The starting design is an antibody Fv modelled against a single-strand DNA-binding protein from Spiroplasma.

Target: MNNVTIIGQIEGAPQLIYSSKDGNKKLYKFVLRVPRWSKAKENTVVNDYINVKIWNSVLGDEDDYFDQAYIAIEGRLVSFGITDSQNYGNELVANKIMQLN

Starting design: VH: QVQLVQSGAELKKPGASVKLSCKASGYTFTEYYISWVKQATGQGLEWIGEIGLPIDQIYYNEKFKGRATLTADKSTSTAYMELRSLRSEDSAVYFCARSEPGVGLDIWGTGTTVTVSS VL: DIQMTQSPSSLSASVGDRVTITCKASDHIRGLLAWYQQKPGQAPRLLISGASNLHTGVPSRFSGSGTGKDYTLTISSLQPEDFATYYCQQIKKYPRTFGGGTKVEIK

The predicted pose of the binder on its target:
Amino acid sequence: MNNVTIIGQIEGAPQLIYSSKDGNKKLYKFVLRVPRWSKAKENTVVNDYINVKIWNSVLGDEDDYFDQAYIAIEGRLVSFGITDSQNYGNELVANKIMQLN
Amino acid sequence: QVQLVQSGAELKKPGASVKLSCKASGYTFTEYYISWVKQATGQGLEWIGEIGLPIDQIYYNEKFKGRATLTADKSTSTAYMELRSLRSEDSAVYFCARSEPGVGLDIWGTGTTVTVSS
Amino acid sequence: DIQMTQSPSSLSASVGDRVTITCKASDHIRGLLAWYQQKPGQAPRLLISGASNLHTGVPSRFSGSGTGKDYTLTISSLQPEDFATYYCQQIKKYPRTFGGGTKVEIK
Repeated sequence: MNNVTIIGQIEGAPQLIYSSKDGNKKLYKFVLRVPRWSKAKENTVVNDYINVKIWNSVLGDEDDYFDQAYIAIEGRLVSFGITDSQNYGNELVANKIMQLN
Repeated sequence: QVQLVQSGAELKKPGASVKLSCKASGYTFTEYYISWVKQATGQGLEWIGEIGLPIDQIYYNEKFKGRATLTADKSTSTAYMELRSLRSEDSAVYFCARSEPGVGLDIWGTGTTVTVSS
Repeated sequence: DIQMTQSPSSLSASVGDRVTITCKASDHIRGLLAWYQQKPGQAPRLLISGASNLHTGVPSRFSGSGTGKDYTLTISSLQPEDFATYYCQQIKKYPRTFGGGTKVEIK
């Protein structure tokens, strides 16, 4: 089973990384900032920065997805093949997205 | 204690380049963005671009893209802006500022004056 | 690009006056707006974030409001140190555009 549910904030801006010739299929990349909470620390917050890819058919109205928008994502972790050896890269591929604010 | 210290005034001829520095102290440099802002004499503020250190991303105002280059040296907590092919209209004060996402520019440098004259 | 139209460009006021400055965005910015104060020869200073959140150390006579495209900065009782130029900035999208500024002068 490969299913990820995650809530965080968009960091920066979504970037177009692929567009088909007719412009009907577009792939976007963005970073999701997800805080780690620790009750033992003096309100110090450490963030995880998660790479997300999303097709325009899943993203919908791009104006709802902006810097610092609160969002929920359901998707899967996908690895890339190693071209030069040692480590697999991982990214979250979104199957569903929802604006929470 | 949190501060951004900018490099000194620059006098340049048209066609030259300038590289401005912005040294951060009193906070964790890699957890914030650094923005650059232009203000010509008697004019308003113009956003040039910013470097998002937590995500290693750089964003430019299209007006400056191709002439401005933003970099940072994490080991010295210093941000840089290089502006090439200088023109007289580039004469301005250039500020660096710390940006916190969703907040804005909460800490400003004192600015560096660049004068471009033949 | 989201254009920010700020008005008035200048105004004259007396100490104790209520001052209102407006900023209109060309597109909805969802409250992702900051206000800055700048005195001559100085760097700007953050006053308001998120359209209405008073920044640390800023006097309570400053307030911000607005939704959608229309935002205001209000100074409830103008003080001598408030004579300055004020700028808005949208931070929803890139580029992070500023308004043209409002110069507040002593009458």

Binder residues carry the prefix H: (heavy chain) or L: (light chain), and target residues have none. Numbering runs sequentially along each chain. The heavy chain sits over loop residue E11 and strand residues Q15, V31, Y49 and Q68. The light chain meets helical D63 and D64, loop residues G12, A13, F66 and D67, and Q99 on a strand.

All structures and outcomes here are computed predictions, unverified by experiment. Each design is compared with its parent, the best design up to that point.

## Design 1

What impact do H:Y33R and L:I91L have on binding strength? Predicted strength increases, and this design becomes the parent.

In CDR-H1, H:Y33 lies against E11 and hydrogen bonds to it. Arginine forms salt bridges with E11 and D67, plausibly a better match for these acidic loops. Nearby, H:Q57 shifts from Q15 to E11, and H:Y59 settles against G12. In CDR-L3, L:I91 only grazes D67, and leucine makes no lasting contact. Arginine is the likelier contributor, though the substitutions are not separated.

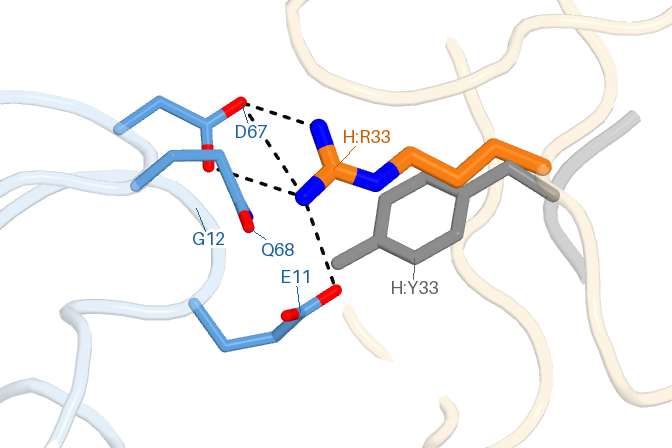
H:Y33R is shown with E11, G12, D67 and Q68, with the old side chain gray, the new one orange and target residues blue. Dashes in these pictures mark polar contacts in a single prediction; a bond that most other predictions lack is treated as absent in the text.

## Design 2

Do H:P101I and L:Y94L compromise binding? Yes, predicted binding is severely compromised.

In the parent, H:P101 of CDR-H3 rests against Q68, and L:Y94 of CDR-L3 covers G12 and A13. The variant cannot be placed reliably on the target, so its contacts offer no explanation. Losing either proline's rigidity or tyrosine's flat ring could matter.

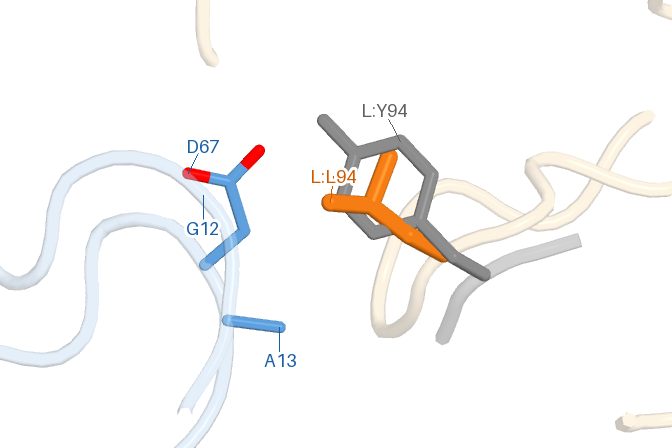
L:Y94L is shown with G12, A13 and D67.

## Design 3

Would you expect H:R33H and H:Q57S to loosen the binder's hold? Yes, the modelled hold loosens greatly.

Histidine, shorter and mostly neutral, replaces arginine's salt bridges to E11 and D67 with a hydrogen bond to E11. In CDR-H2, serine gives up glutamine's packing and backbone hydrogen bond at E11. H:Y59 also leaves G12, and L:Y94 leaves A13. The lost positive charge is a plausible cause, but serine may contribute.

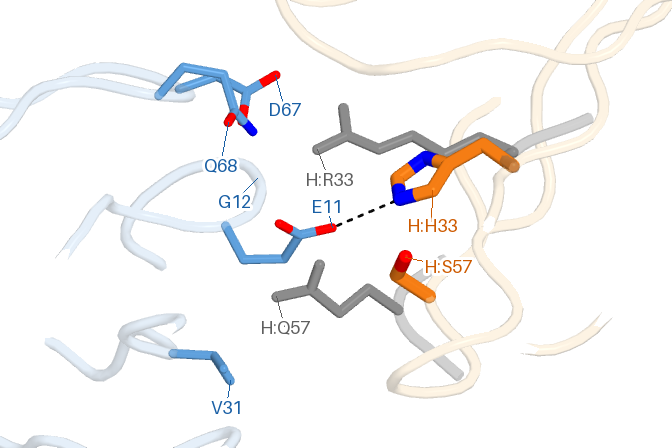
H:R33H and H:Q57S are shown with E11, G12, V31, D67 and Q68.

## Design 4

Are H:R33Y and L:K92R harmful or helpful to the complex? They are predicted to be very harmful.

The restored tyrosine regains its original E11 contacts in place of the salt bridges, and H:Q57 returns from E11 to Q15. In CDR-L3, L:R92 keeps lysine's contact with F66 and salt bridge with D63, adding a hydrogen bond to the D63 backbone. Since nothing is visibly lost there, suspicion falls mainly on the removal of H:R33.

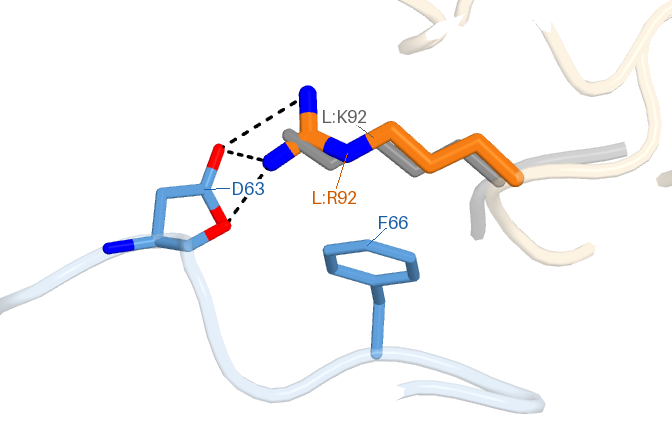
L:K92R is shown with D63 and F66.

## Design 5

Is the H:G52I variant going to bind worse? No, it is predicted to bind better, and it becomes the parent.

Glycine at this CDR-H2 position has no stable contact with the target. Isoleucine presses against E11, probably filling a gap beside the glutamate's hydrocarbon stem. L:R96 also nestles against D67. The gain comes even though H:Q57 loses its E11 contacts and H:E50 now lies near the similarly charged D67.

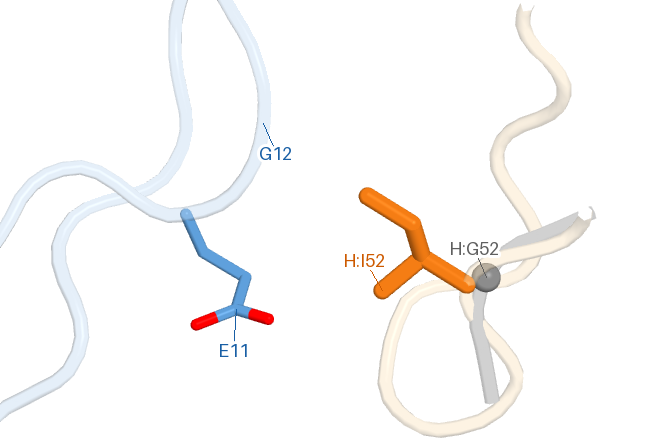
H:G52I is shown with E11 and G12.

## Design 6

How does H:R33K affect binding strength? Computed strength decreases.

Lysine keeps the salt bridges with E11 and D67, while H:P101 moves from Q68 to E11 and the target's R33. Charge alone therefore seems insufficient. Arginine's broad, planar guanidinium group may span the acids with better geometry, although the contacts do not establish this.

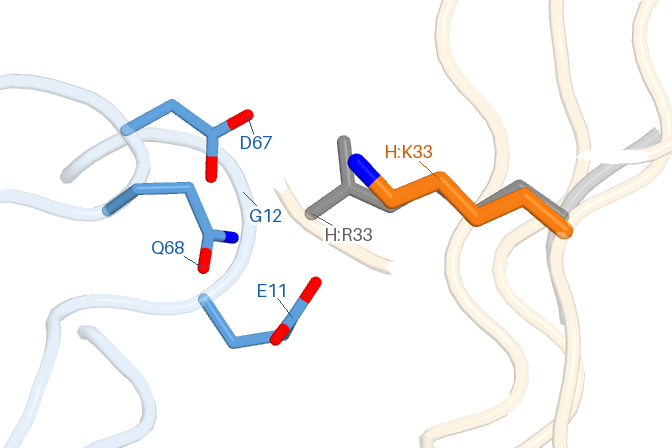
H:R33K is shown with E11, G12, D67 and Q68.

## Design 7

Do H:Q57H and H:P101Y compromise binding? No, predicted binding is essentially intact.

H:H57 only brushes Q15 and V31, as glutamine does in the parent. H:Y101 keeps proline's contact with Q68 and also reaches the target's R33. The extra contact brings no evident benefit, but proline is apparently not essential here. Neither substitution is kept.

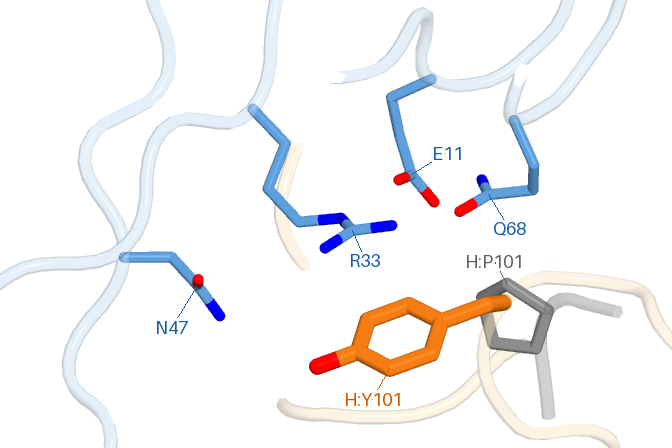
H:P101Y is shown with target residues E11, R33, N47 and Q68.

## Design 8

Would you expect H:I55V and L:R96A to weaken the hold? Yes, it is predicted to weaken.

H:I55 in CDR-H2 fits against E11, V31 and Y49. The smaller valine keeps the hydrophobic strand contacts but no longer reaches E11. In CDR-L3, alanine loses arginine's packing and salt bridge at D67. Each substitution withdraws from an acidic residue, and either could account for the decline.

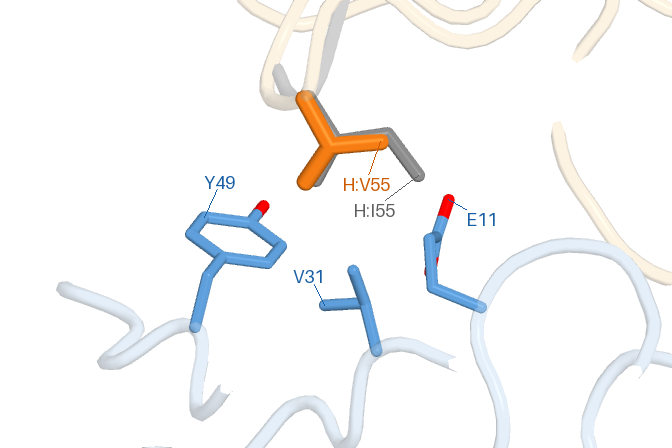
H:I55V is shown with E11, V31 and Y49.

## Design 9

Do H:G102R and L:Y94G harm or help the complex? They harm it greatly in the model.

H:G102 in CDR-H3 hardly meets Q68, whereas arginine lies along it and hydrogen bonds to its backbone. L:G94 leaves G12 and A13 without tyrosine's cover. That loss may outweigh the new contacts, but exchanging glycines could also disturb either loop's shape.

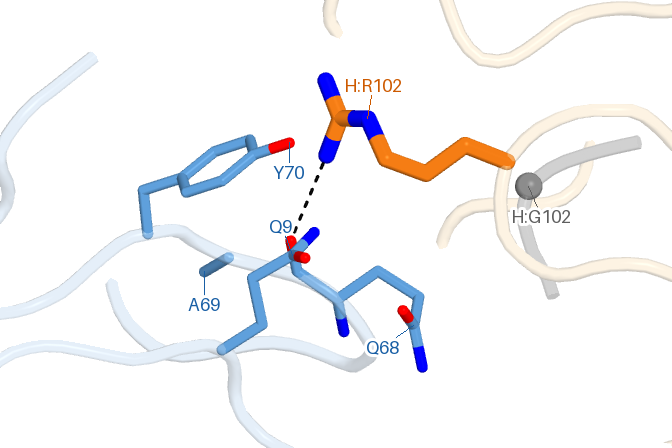
H:G102R is shown with Q9, Q68, A69 and Y70.

## Design 10

Will the H:Y59D variant bind worse? No, it is expected to bind about equally, so the parent stays.

H:Y59 in CDR-H2 leans on G12 and A13 and hydrogen bonds to the A13 backbone. Aspartate retains only a glancing contact with A13, while L:Y94 gains a hydrogen bond to D67. Either that bond compensates or the H:Y59 contacts contribute little.

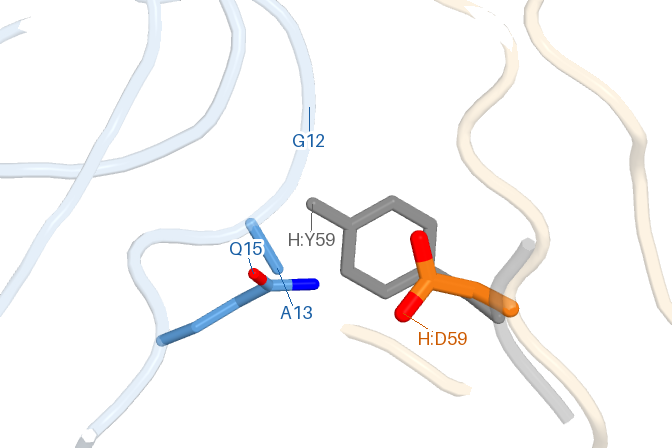
H:Y59D is shown with G12, A13 and Q15.

## Design 11

What do L:K93T and L:R96L do to binding strength? They lower it, according to the prediction.

These CDR-L3 residues form salt bridges in the parent, L:K93 with D63 and L:R96 with D67. Neither uncharged replacement stays in contact with the target. Together with design 8, this suggests that D67 favors a positive partner at L:96, though neither design changes that position alone.

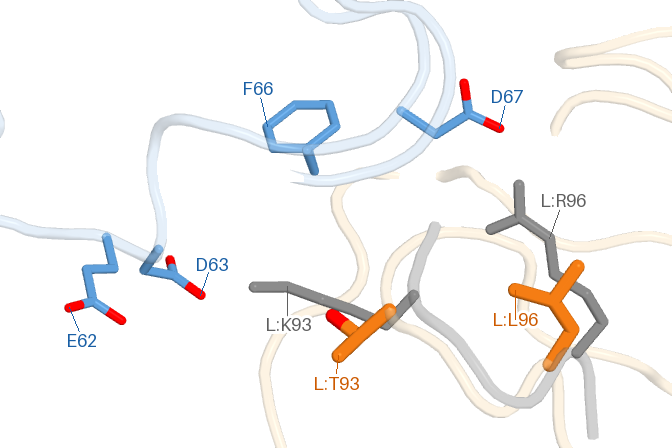
L:K93T and L:R96L are shown with E62, D63, F66 and D67.

## Design 12

Is binding compromised by H:I52E and L:R30Y? Yes, modelled binding suffers.

H:E52 touches E11 as isoleucine does, but places one negative charge beside another. In CDR-L1, L:Y30 keeps arginine's F66 contact and trades the D64 salt bridge for a hydrogen bond. Elsewhere, H:Y59 slips off A13 and H:E50 no longer crowds D67. Repulsion at E11 is a reasonable explanation, though tyrosine may share the cost.

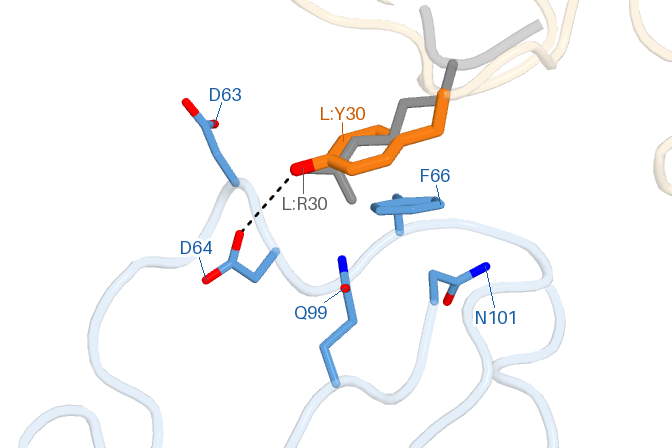
L:R30Y is shown with D63, D64, F66, Q99 and N101.

## Design 13

Would you expect H:P54S to loosen the hold? No, the predicted hold is about the same, and the substitution is not kept.

Proline and serine both rest against Y49 from CDR-H2. A small side chain seems sufficient for this contact, even without proline's rigid ring.

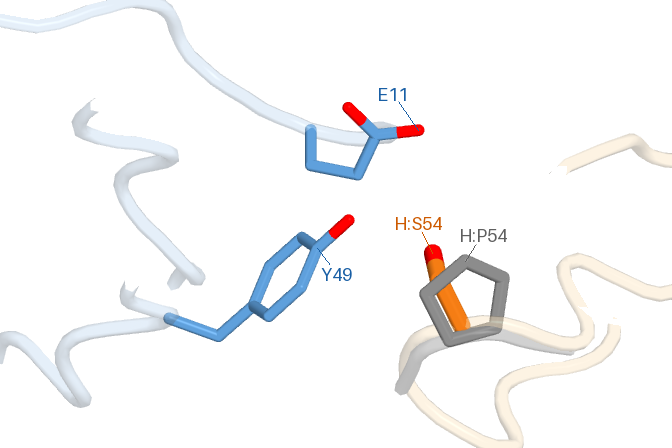
H:P54S is shown with E11 and Y49.

## Design 14

Is L:L32F harmful or helpful? Neither, as the computed effect is roughly neutral and the parent stays.

Leucine in CDR-L1 sits against F66, and phenylalanine does likewise. Aromatic rings can pair favorably, but the larger side chain finds no new partner here.

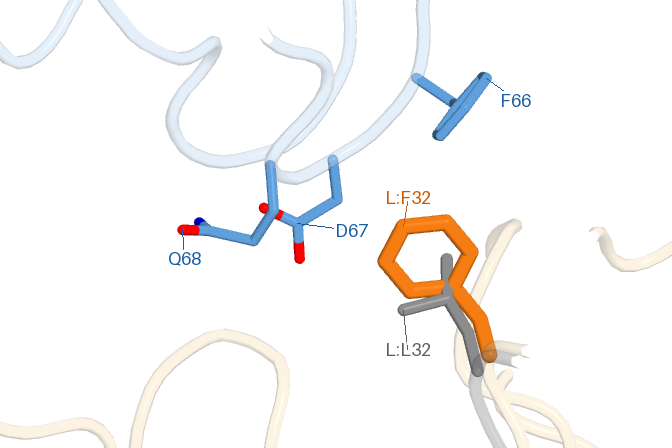
L:L32F is shown with F66, D67 and Q68.

## Design 15

Is the L:L32N variant going to bind worse? No, it is predicted to bind about as well, and the parent is retained.

Polar asparagine all but loses leucine's contact with F66. Since both a larger ring and an amide are tolerated, L:32 probably contributes little, perhaps because L:R30 and L:K92 also flank F66.

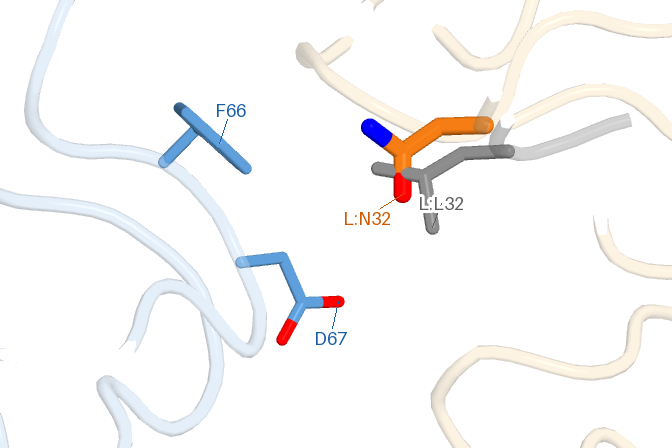
L:L32N is shown with F66 and D67.

## Design 16

What is the impact of L:Y94T on binding strength? Predicted strength falls.

Threonine cannot maintain tyrosine's contact with G12 and A13. These small residues leave the loop backbone accessible, which probably suits a broad, flat ring. This lone substitution shows a preference for tyrosine and is consistent with the losses involving leucine and glycine in designs 2 and 9.

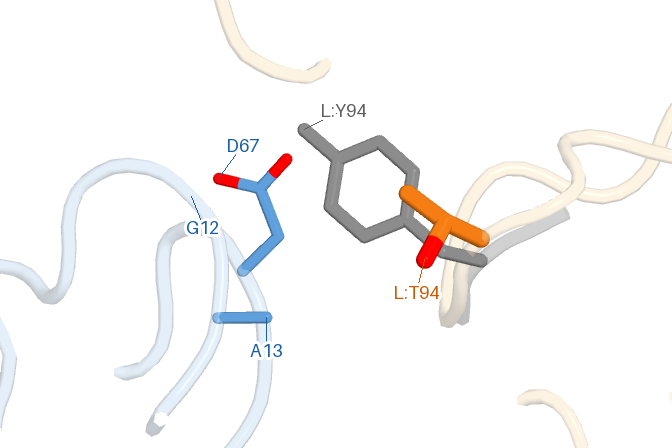
L:Y94T is shown with G12, A13 and D67.

## Design 17

Does L:R30A compromise binding? No, computed binding is largely unchanged, and the parent stands.

Alanine still touches F66 but loses arginine's salt bridge with D64. That bridge appears dispensable, perhaps because water competes for it. This makes H:I52E the likelier cause of the decline in design 12, although a bulky tyrosine could carry its own penalty.

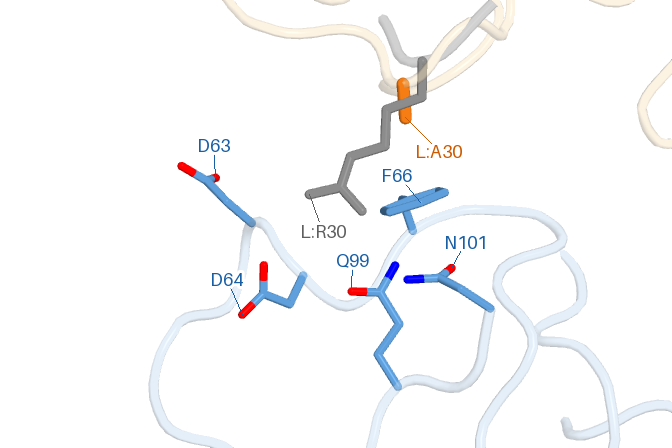
L:R30A is shown with D63, D64, F66, Q99 and N101.

## Design 18

Would you expect H:Y59F and L:R96K to loosen the hold? No, they are predicted to tighten it, and both are carried forward.

H:F59 loses tyrosine's hydrogen bond to A13, but still covers G12 and A13 and now reaches Q15. L:K96 preserves the packing and salt bridge at D67. Around it, L:K92 gains a backbone-to-backbone hydrogen bond with D67, L:Y94 hydrogen bonds to D67, and L:K93 lies against D63. CDR-L3 may be seated more snugly, but neither substitution can be credited alone.

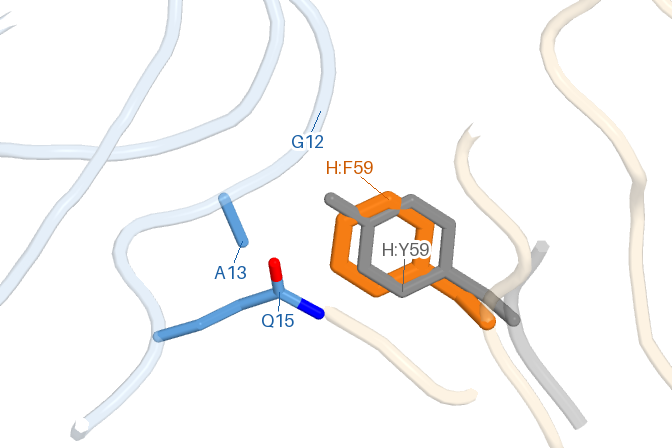
H:Y59F is shown with G12, A13 and Q15.

## The resulting binder

Design 18 is the best overall, combining H:Y33R, H:G52I, H:Y59F, L:I91L and L:R96K. It is predicted to bind far better than the starting design, with a confidently modelled interface.

Final design: VH: QVQLVQSGAELKKPGASVKLSCKASGYTFTEYRISWVKQATGQGLEWIGEIILPIDQIFYNEKFKGRATLTADKSTSTAYMELRSLRSEDSAVYFCARSEPGVGLDIWGTGTTVTVSS VL: DIQMTQSPSSLSASVGDRVTITCKASDHIRGLLAWYQQKPGQAPRLLISGASNLHTGVPSRFSGSGTGKDYTLTISSLQPEDFATYYCQQLKKYPKTFGGGTKVEIK

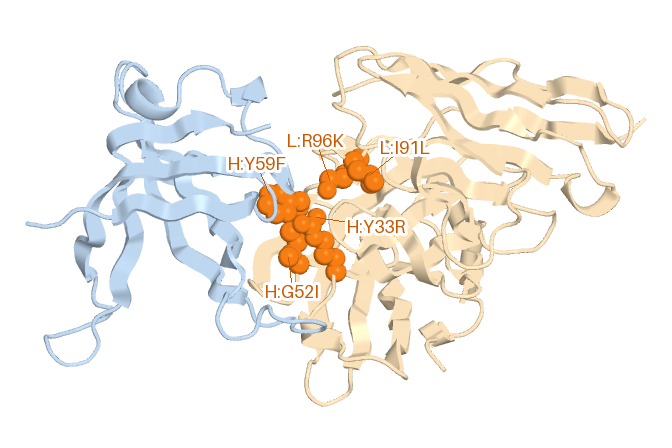
The final complex is shown with the target pale blue, the binder pale orange and side chains that differ from the start as orange spheres.

The predictions favor a binder centered on the acidic loop residues E11 and D67. The clearest preferences are arginine at H:33 to bridge them, isoleucine rather than glycine at H:52 to fit against E11, and tyrosine at L:94 to cover G12 and A13. Paired substitutions give more tentative support to a positive side chain at L:96 for D67, lysine at L:93 for D63, and isoleucine at H:55 for E11, V31 and Y49. Phenylalanine at H:59 is favored in combination with lysine at L:96.

H:54, H:59, L:30 and L:32 each tolerate a change without clear predicted cost, as do H:57 and H:101 together. The predictions argue against replacing H:R33, even with lysine, or shrinking L:Y94. Less firmly, they discourage placing an acid beside E11 or stripping positive charge from CDR-L3.